Target (a VRR-NUC domain-containing protein): MIRQYLAVRGIESVHVPNGAVLAGDSKARGQQMNTLKGQGLKLGFPDLIAFAPKGQIGFIEVKSESGRVSDDQKACHEWLIVLGHKVSVCRSIEDVAETLEAWGWA

Starting binder (a nanobody): QLQLVESGGGLVQAGGSLRLSCTASGFTLRMGWFRQGPGKEREFVASISYTGRDIYYADSVKGRFTISRDNAKNTLYLQMNSLKSEDTAVYYCAATNEVRDAGLPRPDYWGKGTRVTVSS

Predicted structure:
């Protein structure tokens, strides 16, 4: 529903496939993860990239009401913020609405 | 590292006032203040949403302290009036990427603190 809400507001979004399914035993999964990291996988990267007019982008971490932000996610969020990007953790449409206002996109 | 830099601490007599400031080096959503008095655990003081519509205070400071922010300057403020000796503490600026955190902060970022000493 969050991507649909963004679309109604004229904001395109791209879902980042963070949840790679790794196969095999621990060694095989470790090798697959190293390969993905070598290809540019960033642990903890936000679920959505939101795109607004005039070249504006923002990053949205989507969580359930009870979902926790992992240490990898916290580290990635700080990395993005230090680079000058906007990051928000959203658990509802209401959170998204406040986020757009805070980002000046509303 | 995202930096939160506090200023405005100092020595003040009971009944006096101080205004604390905290400047963030990057975008943050909810911001707030915590404090740690001598020999005490760090405790919540106040928080404010980005829009300013959600403001929470600890019971011990209600009516005496006012939290505010200037988003154009990435700066958080705490106006402290009617100061008491019990307000003596190191005051910490804190911030989170959470939209909702109904005054129960799970801060992602912390400042180094500014010392406030209230003398009688």
């Amino acid at each position: 529903m969050i991507r649909q809400y963004l679309a109604v507001r004229g904001i395109e979004s791209v879902h980042v496939p963070n949840g790679a399914v790794l196969a095999g035993d621990s060694k095989a999964r470790g090798q697959q993860m190293n390969t993905l990291k070598g290809q540019g996988l960033k642990l903890g990267f936000p679920d959505l990239i939101a795109f607004a007019p005039k070249g504006q982008i923002g990053f949205i971490e989507v969580k359930s009401e009870s979902g926790r932000v992992s240490d990898d996610q916290k580290a990635c969020h700080e990395w993005l913020i230090v680079l000058g990007h906007k990051v928000s953790v959203c658990r509802s449409i209401e959170d998204v609405a406040e986020t757009l206002e805070a980002w000046g996109w509303a | 590292q995202l930096q939160l830099v506090e200023s405005g601490g100092g020595l003040v007599q009971a009944g006096g006032s101080l205004r604390l400031s905290c400047t963030a080096s990057g975008f943050t959503l909810r911001m707030g203040w915590f404090r740690q008095g001598p020999g005490k655990e760090r405790e919540f003081v106040a928080s404010i949403s980005y829009t300013g519509r959600d403001i929470y205070y600890a019971d011990s400071v209600k009516g005496r302290f006012t939290i505010s922010r200037d988003n154009a300057k990435n700066t958080l403020y705490l106006q402290m009036n009617s100061l008491k000796s019990e307000d003596t503490a190191v005051y910490y600026c804190a911030a989170t990427n959470e939209v909702r955190d109904a005054g129960l902060p799970r801060p992602d970022y912390w400042g180094k603190g500014t010392r406030v000493t209230v003398s009688s």

The site is a target strand, Lys86 to Cys90, followed by Arg91 and flanked by helices. One helix carries Lys74, His77, Glu78 and Ile81, and the other Asp95, Glu98, Glu101, Ala102 and Trp103. Binder Asn97 pairs backbone to backbone with target Val89, while binder Phe27 rests against target Lys86, Ala102 and Trp103. Numbering is sequential along each chain, with no antibody scheme. All structures and binding effects here are computed, not measured.

The first design is G26N+R53S, and the bottom line is poorer predicted binding than the start. Binder Gly26 grazes target Ile81 and binder Arg53 forms a salt bridge with target Glu101, but neither replacement can be placed reliably. Losing the bridge is a plausible cost, although the two changes cannot be separated here.

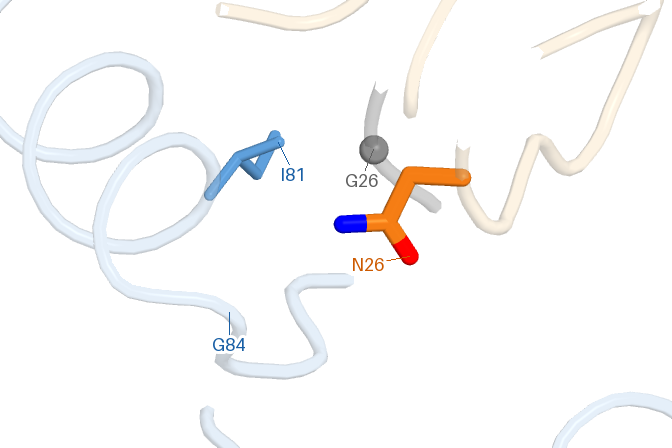
G26N near target Ile81 and Gly84, with the old side chain gray, the new one orange and target residues blue. Throughout, dashed lines are the polar contacts of just the one model drawn; the text counts only contacts that most of the models share.

In the modelled complex, the R100N design binds about as favorably as the start. Binder Arg100 has salt bridges to target Glu65 and Asp95, whereas the shorter, neutral Asn only brushes Asp95. The bridges seem to add little, perhaps because water competes for these charges. The start remains the best design so far.

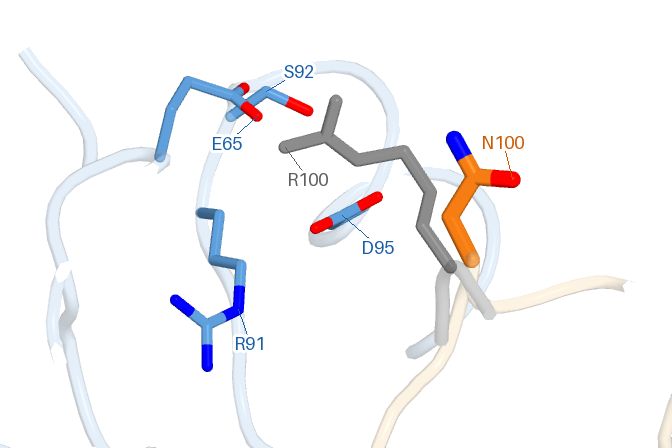
R100N with target Glu65, Arg91, Ser92 and Asp95.

Due to Y109K, the predicted interaction is undermined. Binder Tyr109 lies against target Glu78, while the position of the Lys is uncertain. An opposite charge might seem a natural partner for Glu, but the broad ring apparently suits this surface better than a flexible chain.

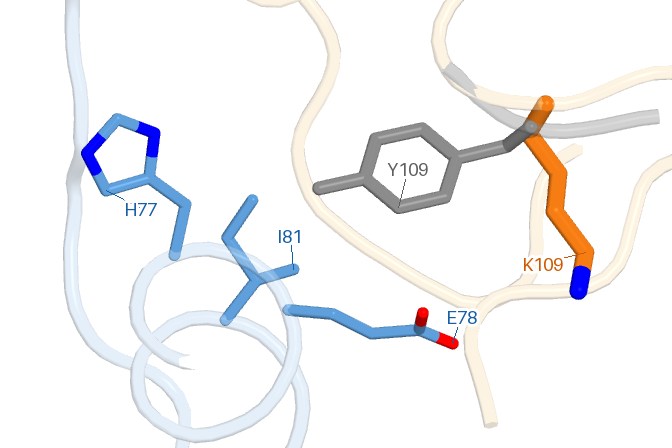
Y109K with target His77, Glu78 and Ile81.

Bottom line on D108Y: improved predicted binding, and the change is kept. Binder Asp108 hardly reaches target Lys74, whereas Tyr packs against both Lys74 and Val69. The ring probably helps by covering the nonpolar Val and the hydrocarbon stem of the Lys. Binder Asn97 also gains a hydrogen bond to target His77.

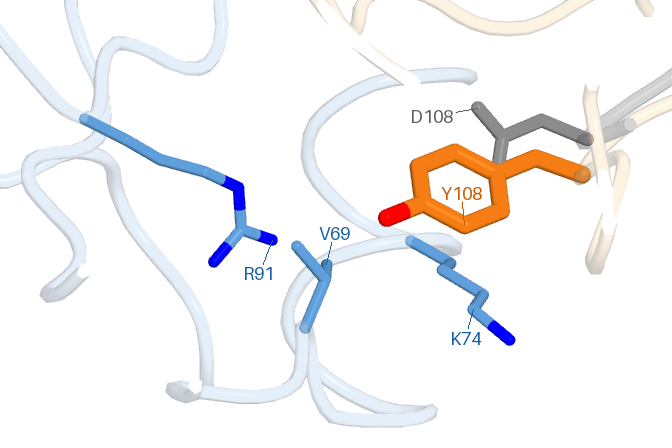
D108Y with target Val69, Lys74 and Arg91.

Modelled with the target, the N97L design binds far less favorably than the best design so far. Leu keeps the backbone pairing with target Val89 and packs against His77, Ile81 and Val87, but cannot hydrogen-bond to His77. The added packing apparently fails to repay that bond and the contacts lost by binder Leu2, Phe27 and Tyr50.

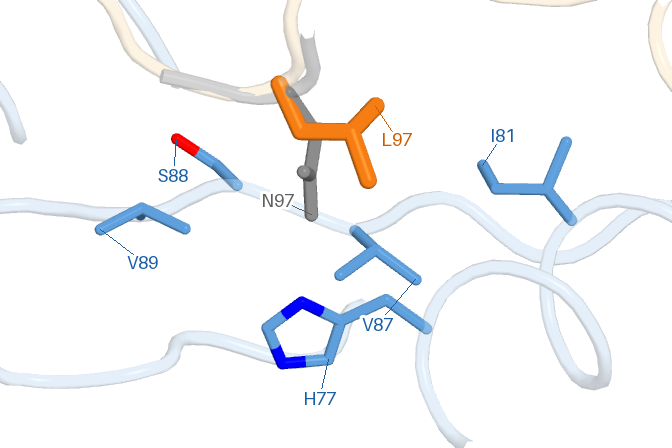
N97L with target His77, Ile81, Val87 and Val89.

With A102P, the predicted interaction is essentially undisturbed. Neither Ala nor Pro at binder position 102 holds a lasting contact with the target, which may be why the stiffer residue is tolerated. The change is not carried forward.

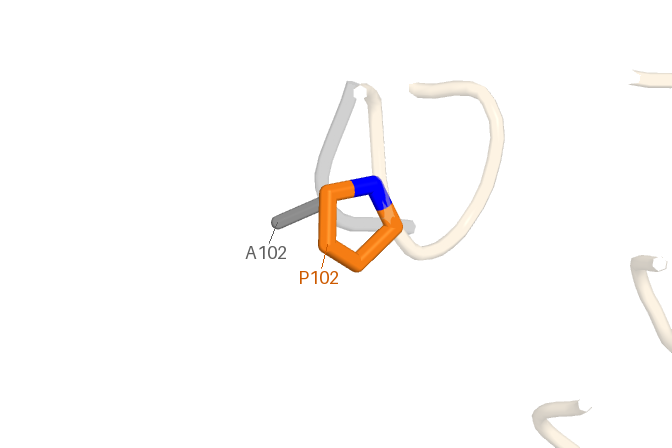
A102P in the binder, with no target residue near enough to draw.

Bottom line on N97D: poorer predicted binding. Like Asn, Asp hydrogen-bonds to target His77 and pairs with the Val89 backbone, and it adds packing against His77 and Val87, so lost contacts do not explain the result. One possibility is that a charged group pays more than a neutral amide to shed its water here.

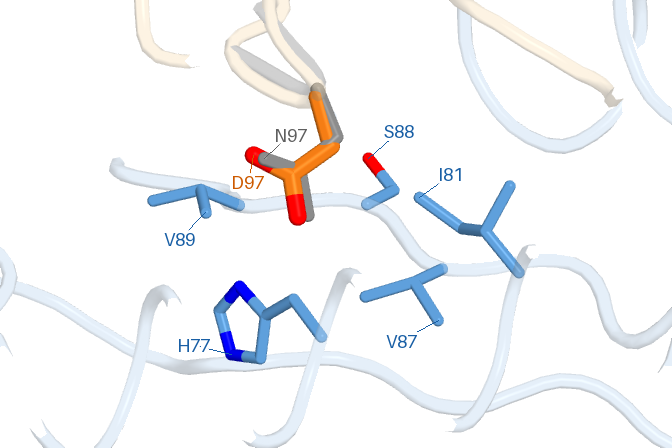
N97D with target His77, Ile81, Val87 and Val89.

In the computed complex, the D101N design binds about as favorably as the best design so far. Binder residue 101 has no stable target partner as either Asp or Asn, so its charge seems to matter little. Asp101 stays.

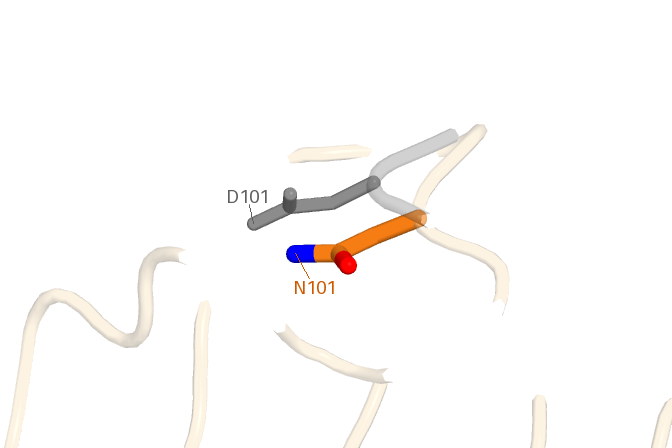
D101N in the binder, with no target residue in drawing range.

Due to T28L+R100N, the predicted interaction is reinforced, and both changes are kept. Binder Thr28 has no lasting target contact, while Leu just reaches the nonpolar target Ile81. Binder Asn100 trades the salt bridge with target Asp95 for a glancing touch. R100N alone makes little difference in the starting design, which points toward Leu28, though T28L is not tested alone.

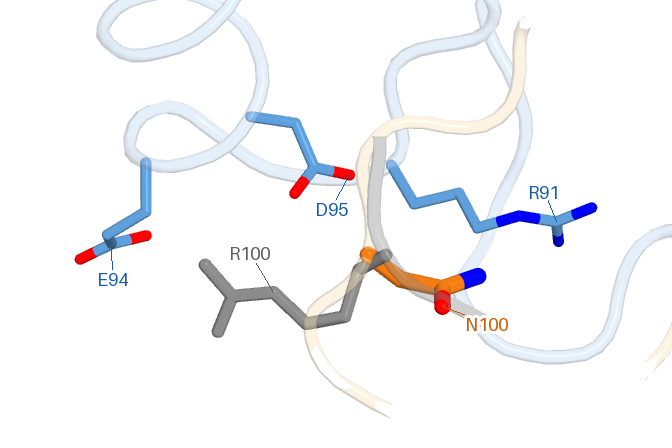
R100N, one of the pair, with target Arg91, Glu94 and Asp95.

Bottom line on L28N: much poorer predicted binding. The light touch of binder Leu28 on target Ile81 disappears with Asn, which is similar in size but polar. This suggests that nonpolar character matters here, although so faint a contact hardly accounts for so large a drop.

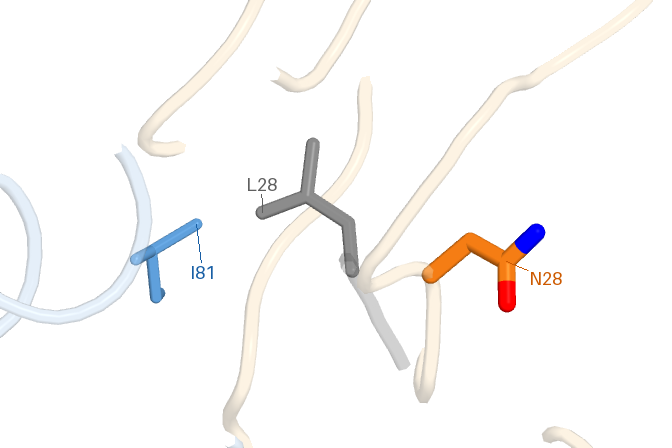
L28N with target Ile81.

Modelled in complex, the P107A design binds more favorably than the best design so far and takes its place. Neither Pro nor Ala at binder position 107 contacts the target steadily, so any explanation is indirect. Removing the Pro ring may let the loop settle differently, and the neighbouring binder Arg106 does now pack against target Arg91.

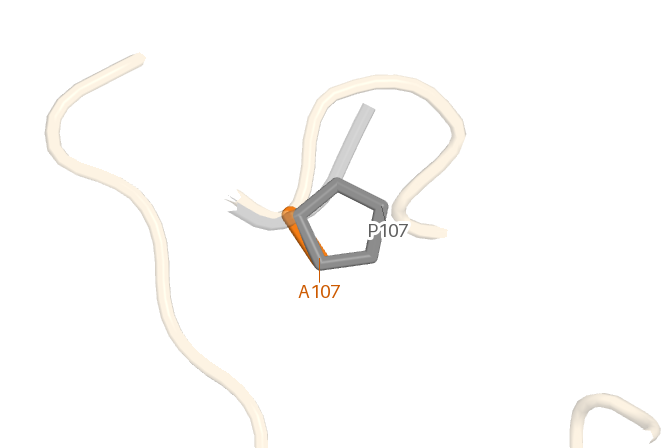
P107A in the binder, with no target residue close enough to show.

Due to N97L+R106N, the predicted interaction is weakened. Binder Leu97 again exchanges the hydrogen bond to target His77 for packing against His77, Ile81 and Val87. Binder Asn106 removes a positive charge close to target Arg91, but also gives up the packing there. The result agrees with N97L alone and leaves the share of R106N unresolved.

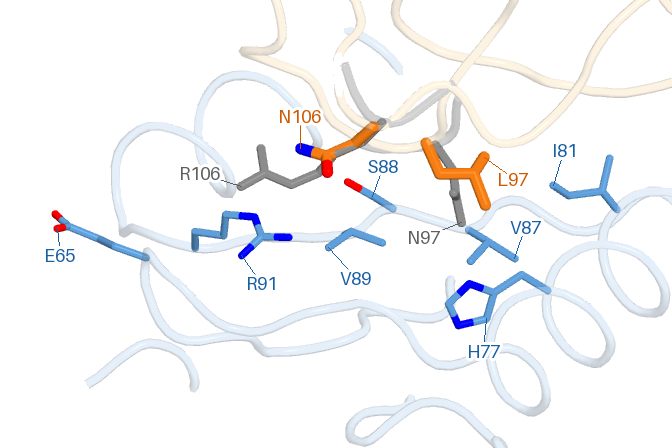
N97L+R106N with target residues including His77, Ile81, Val87, Val89 and Arg91.

Bottom line on G26D: poorer predicted binding. Binder Gly26 only skims target Ile81, whereas Asp presses against it, setting a charge beside a nonpolar side chain. Binder Leu2 loses its contact with target Val82, and binder Phe27 with target Lys86. Either the chemical mismatch or the loss of the backbone freedom of Gly could be responsible.

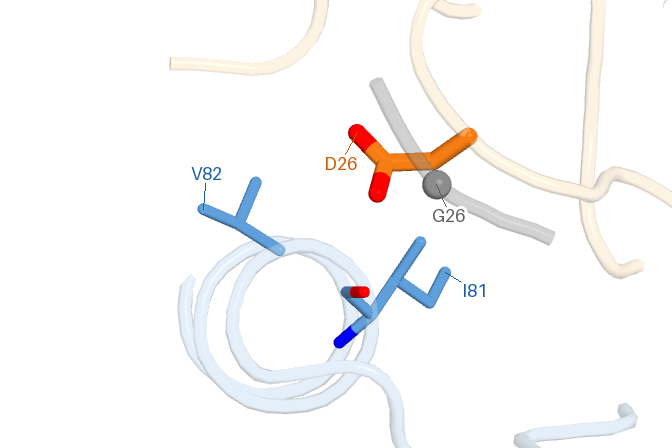
G26D with target Ile81 and Val82.

In the modelled complex, the L29I+Y108N design binds less favorably than the best design so far. Binder Ile29 sits against target Ser88 just as Leu does. Binder Asn108 still touches target Lys74 and adds a backbone hydrogen bond to it, but does not cover Val69 as Tyr does. The contacts make position 108 the likelier cause, without clearing L29I.

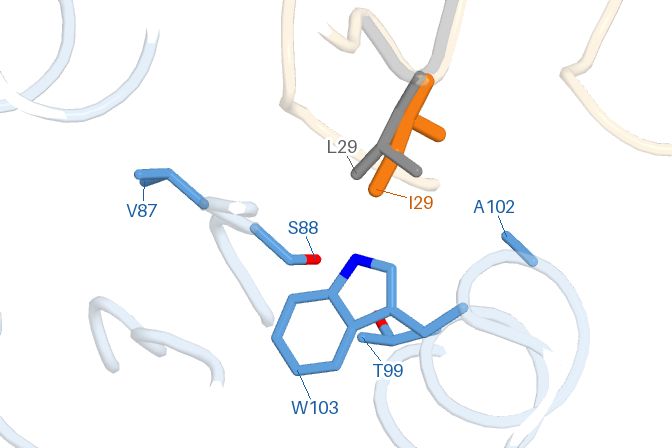
L29I, one of the pair, with target Val87, Ser88, Thr99, Ala102 and Trp103.

Due to Y108D, a return to the starting residue, the predicted interaction is severely undermined. Like Asn, Asp contacts target Lys74 but leaves Val69 uncovered. The hydrogen bonds from binder Asn97 to target His77 and from binder Tyr109 to the target Lys74 backbone also go. Tyr108 thus appears to support its neighbours as well as making contacts of its own.

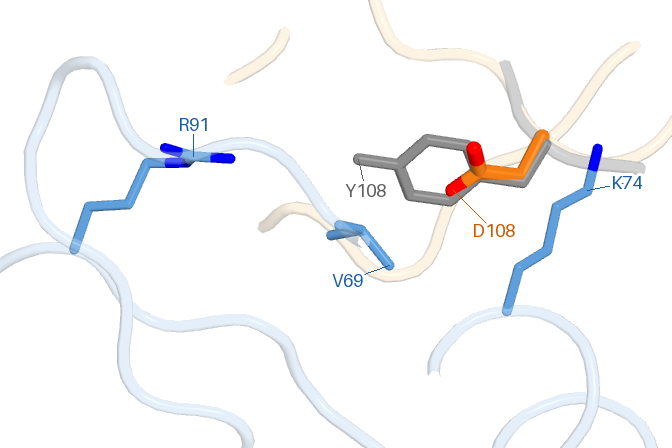
Y108D with target Val69, Lys74 and Arg91.

Bottom line on L28V+E98G: far poorer predicted binding. The shorter binder Val28 no longer reaches target Ile81. Binder Glu98 packs against target Val89 and forms a salt bridge with Arg91, and Gly retains only a trace of the Val89 contact. Binder Asn97 also loses its bond to target His77. Both changes remove contacts, so neither can be assigned the whole loss.

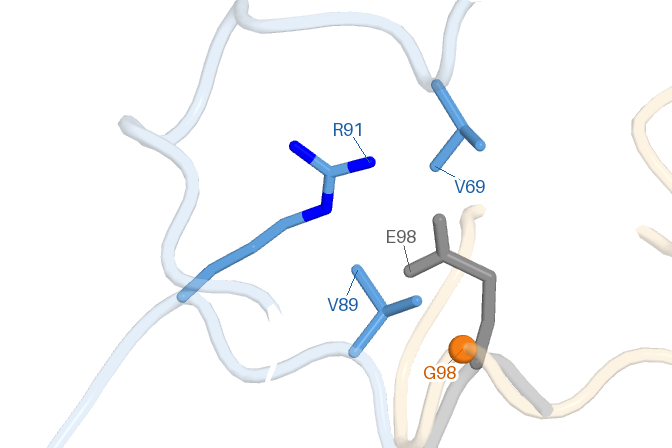
E98G, one of the pair, with target Val69, Val89 and Arg91.

The best design overall is T28L+R100N+P107A+D108Y. It is predicted to bind far better than the start, and its interface is modelled with confidence.

Final sequence: QLQLVESGGGLVQAGGSLRLSCTASGFLLRMGWFRQGPGKEREFVASISYTGRDIYYADSVKGRFTISRDNAKNTLYLQMNSLKSEDTAVYYCAATNEVNDAGLPRAYYWGKGTRVTVSS

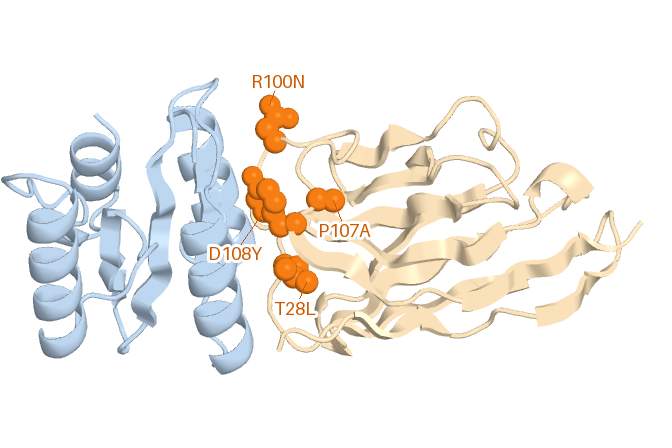
The whole final complex, with the target pale blue, the binder pale orange and the side chains that differ from the start as orange spheres.

The predictions favor a binder with a polar centre along the target strand and ring or nonpolar side chains around it. At the centre, binder position 97 does best as a neutral Asn that bonds to target His77 and pairs with the Val89 backbone, while binder Glu98 meets target Arg91. Around it, the favored residues are Tyr108 over target Val69 and Lys74, Tyr109 against target Glu78, and Leu28 near target Ile81, with Ala preferred to Pro at binder position 107. Binder Phe27 on target Trp103 and binder Arg53 on target Glu101 persist in the best design, though neither is tested alone. Binder positions 100 to 102 tolerate the changes tried.

On the binder, the predictions argue against Leu or Asp at 97, Asp at 26 or 108, Asn at 28 and Lys at 109. Matching charges is a poor guide by itself: beside both target Lys74 and target Glu78, Tyr is predicted to bind better than the oppositely charged residue tried.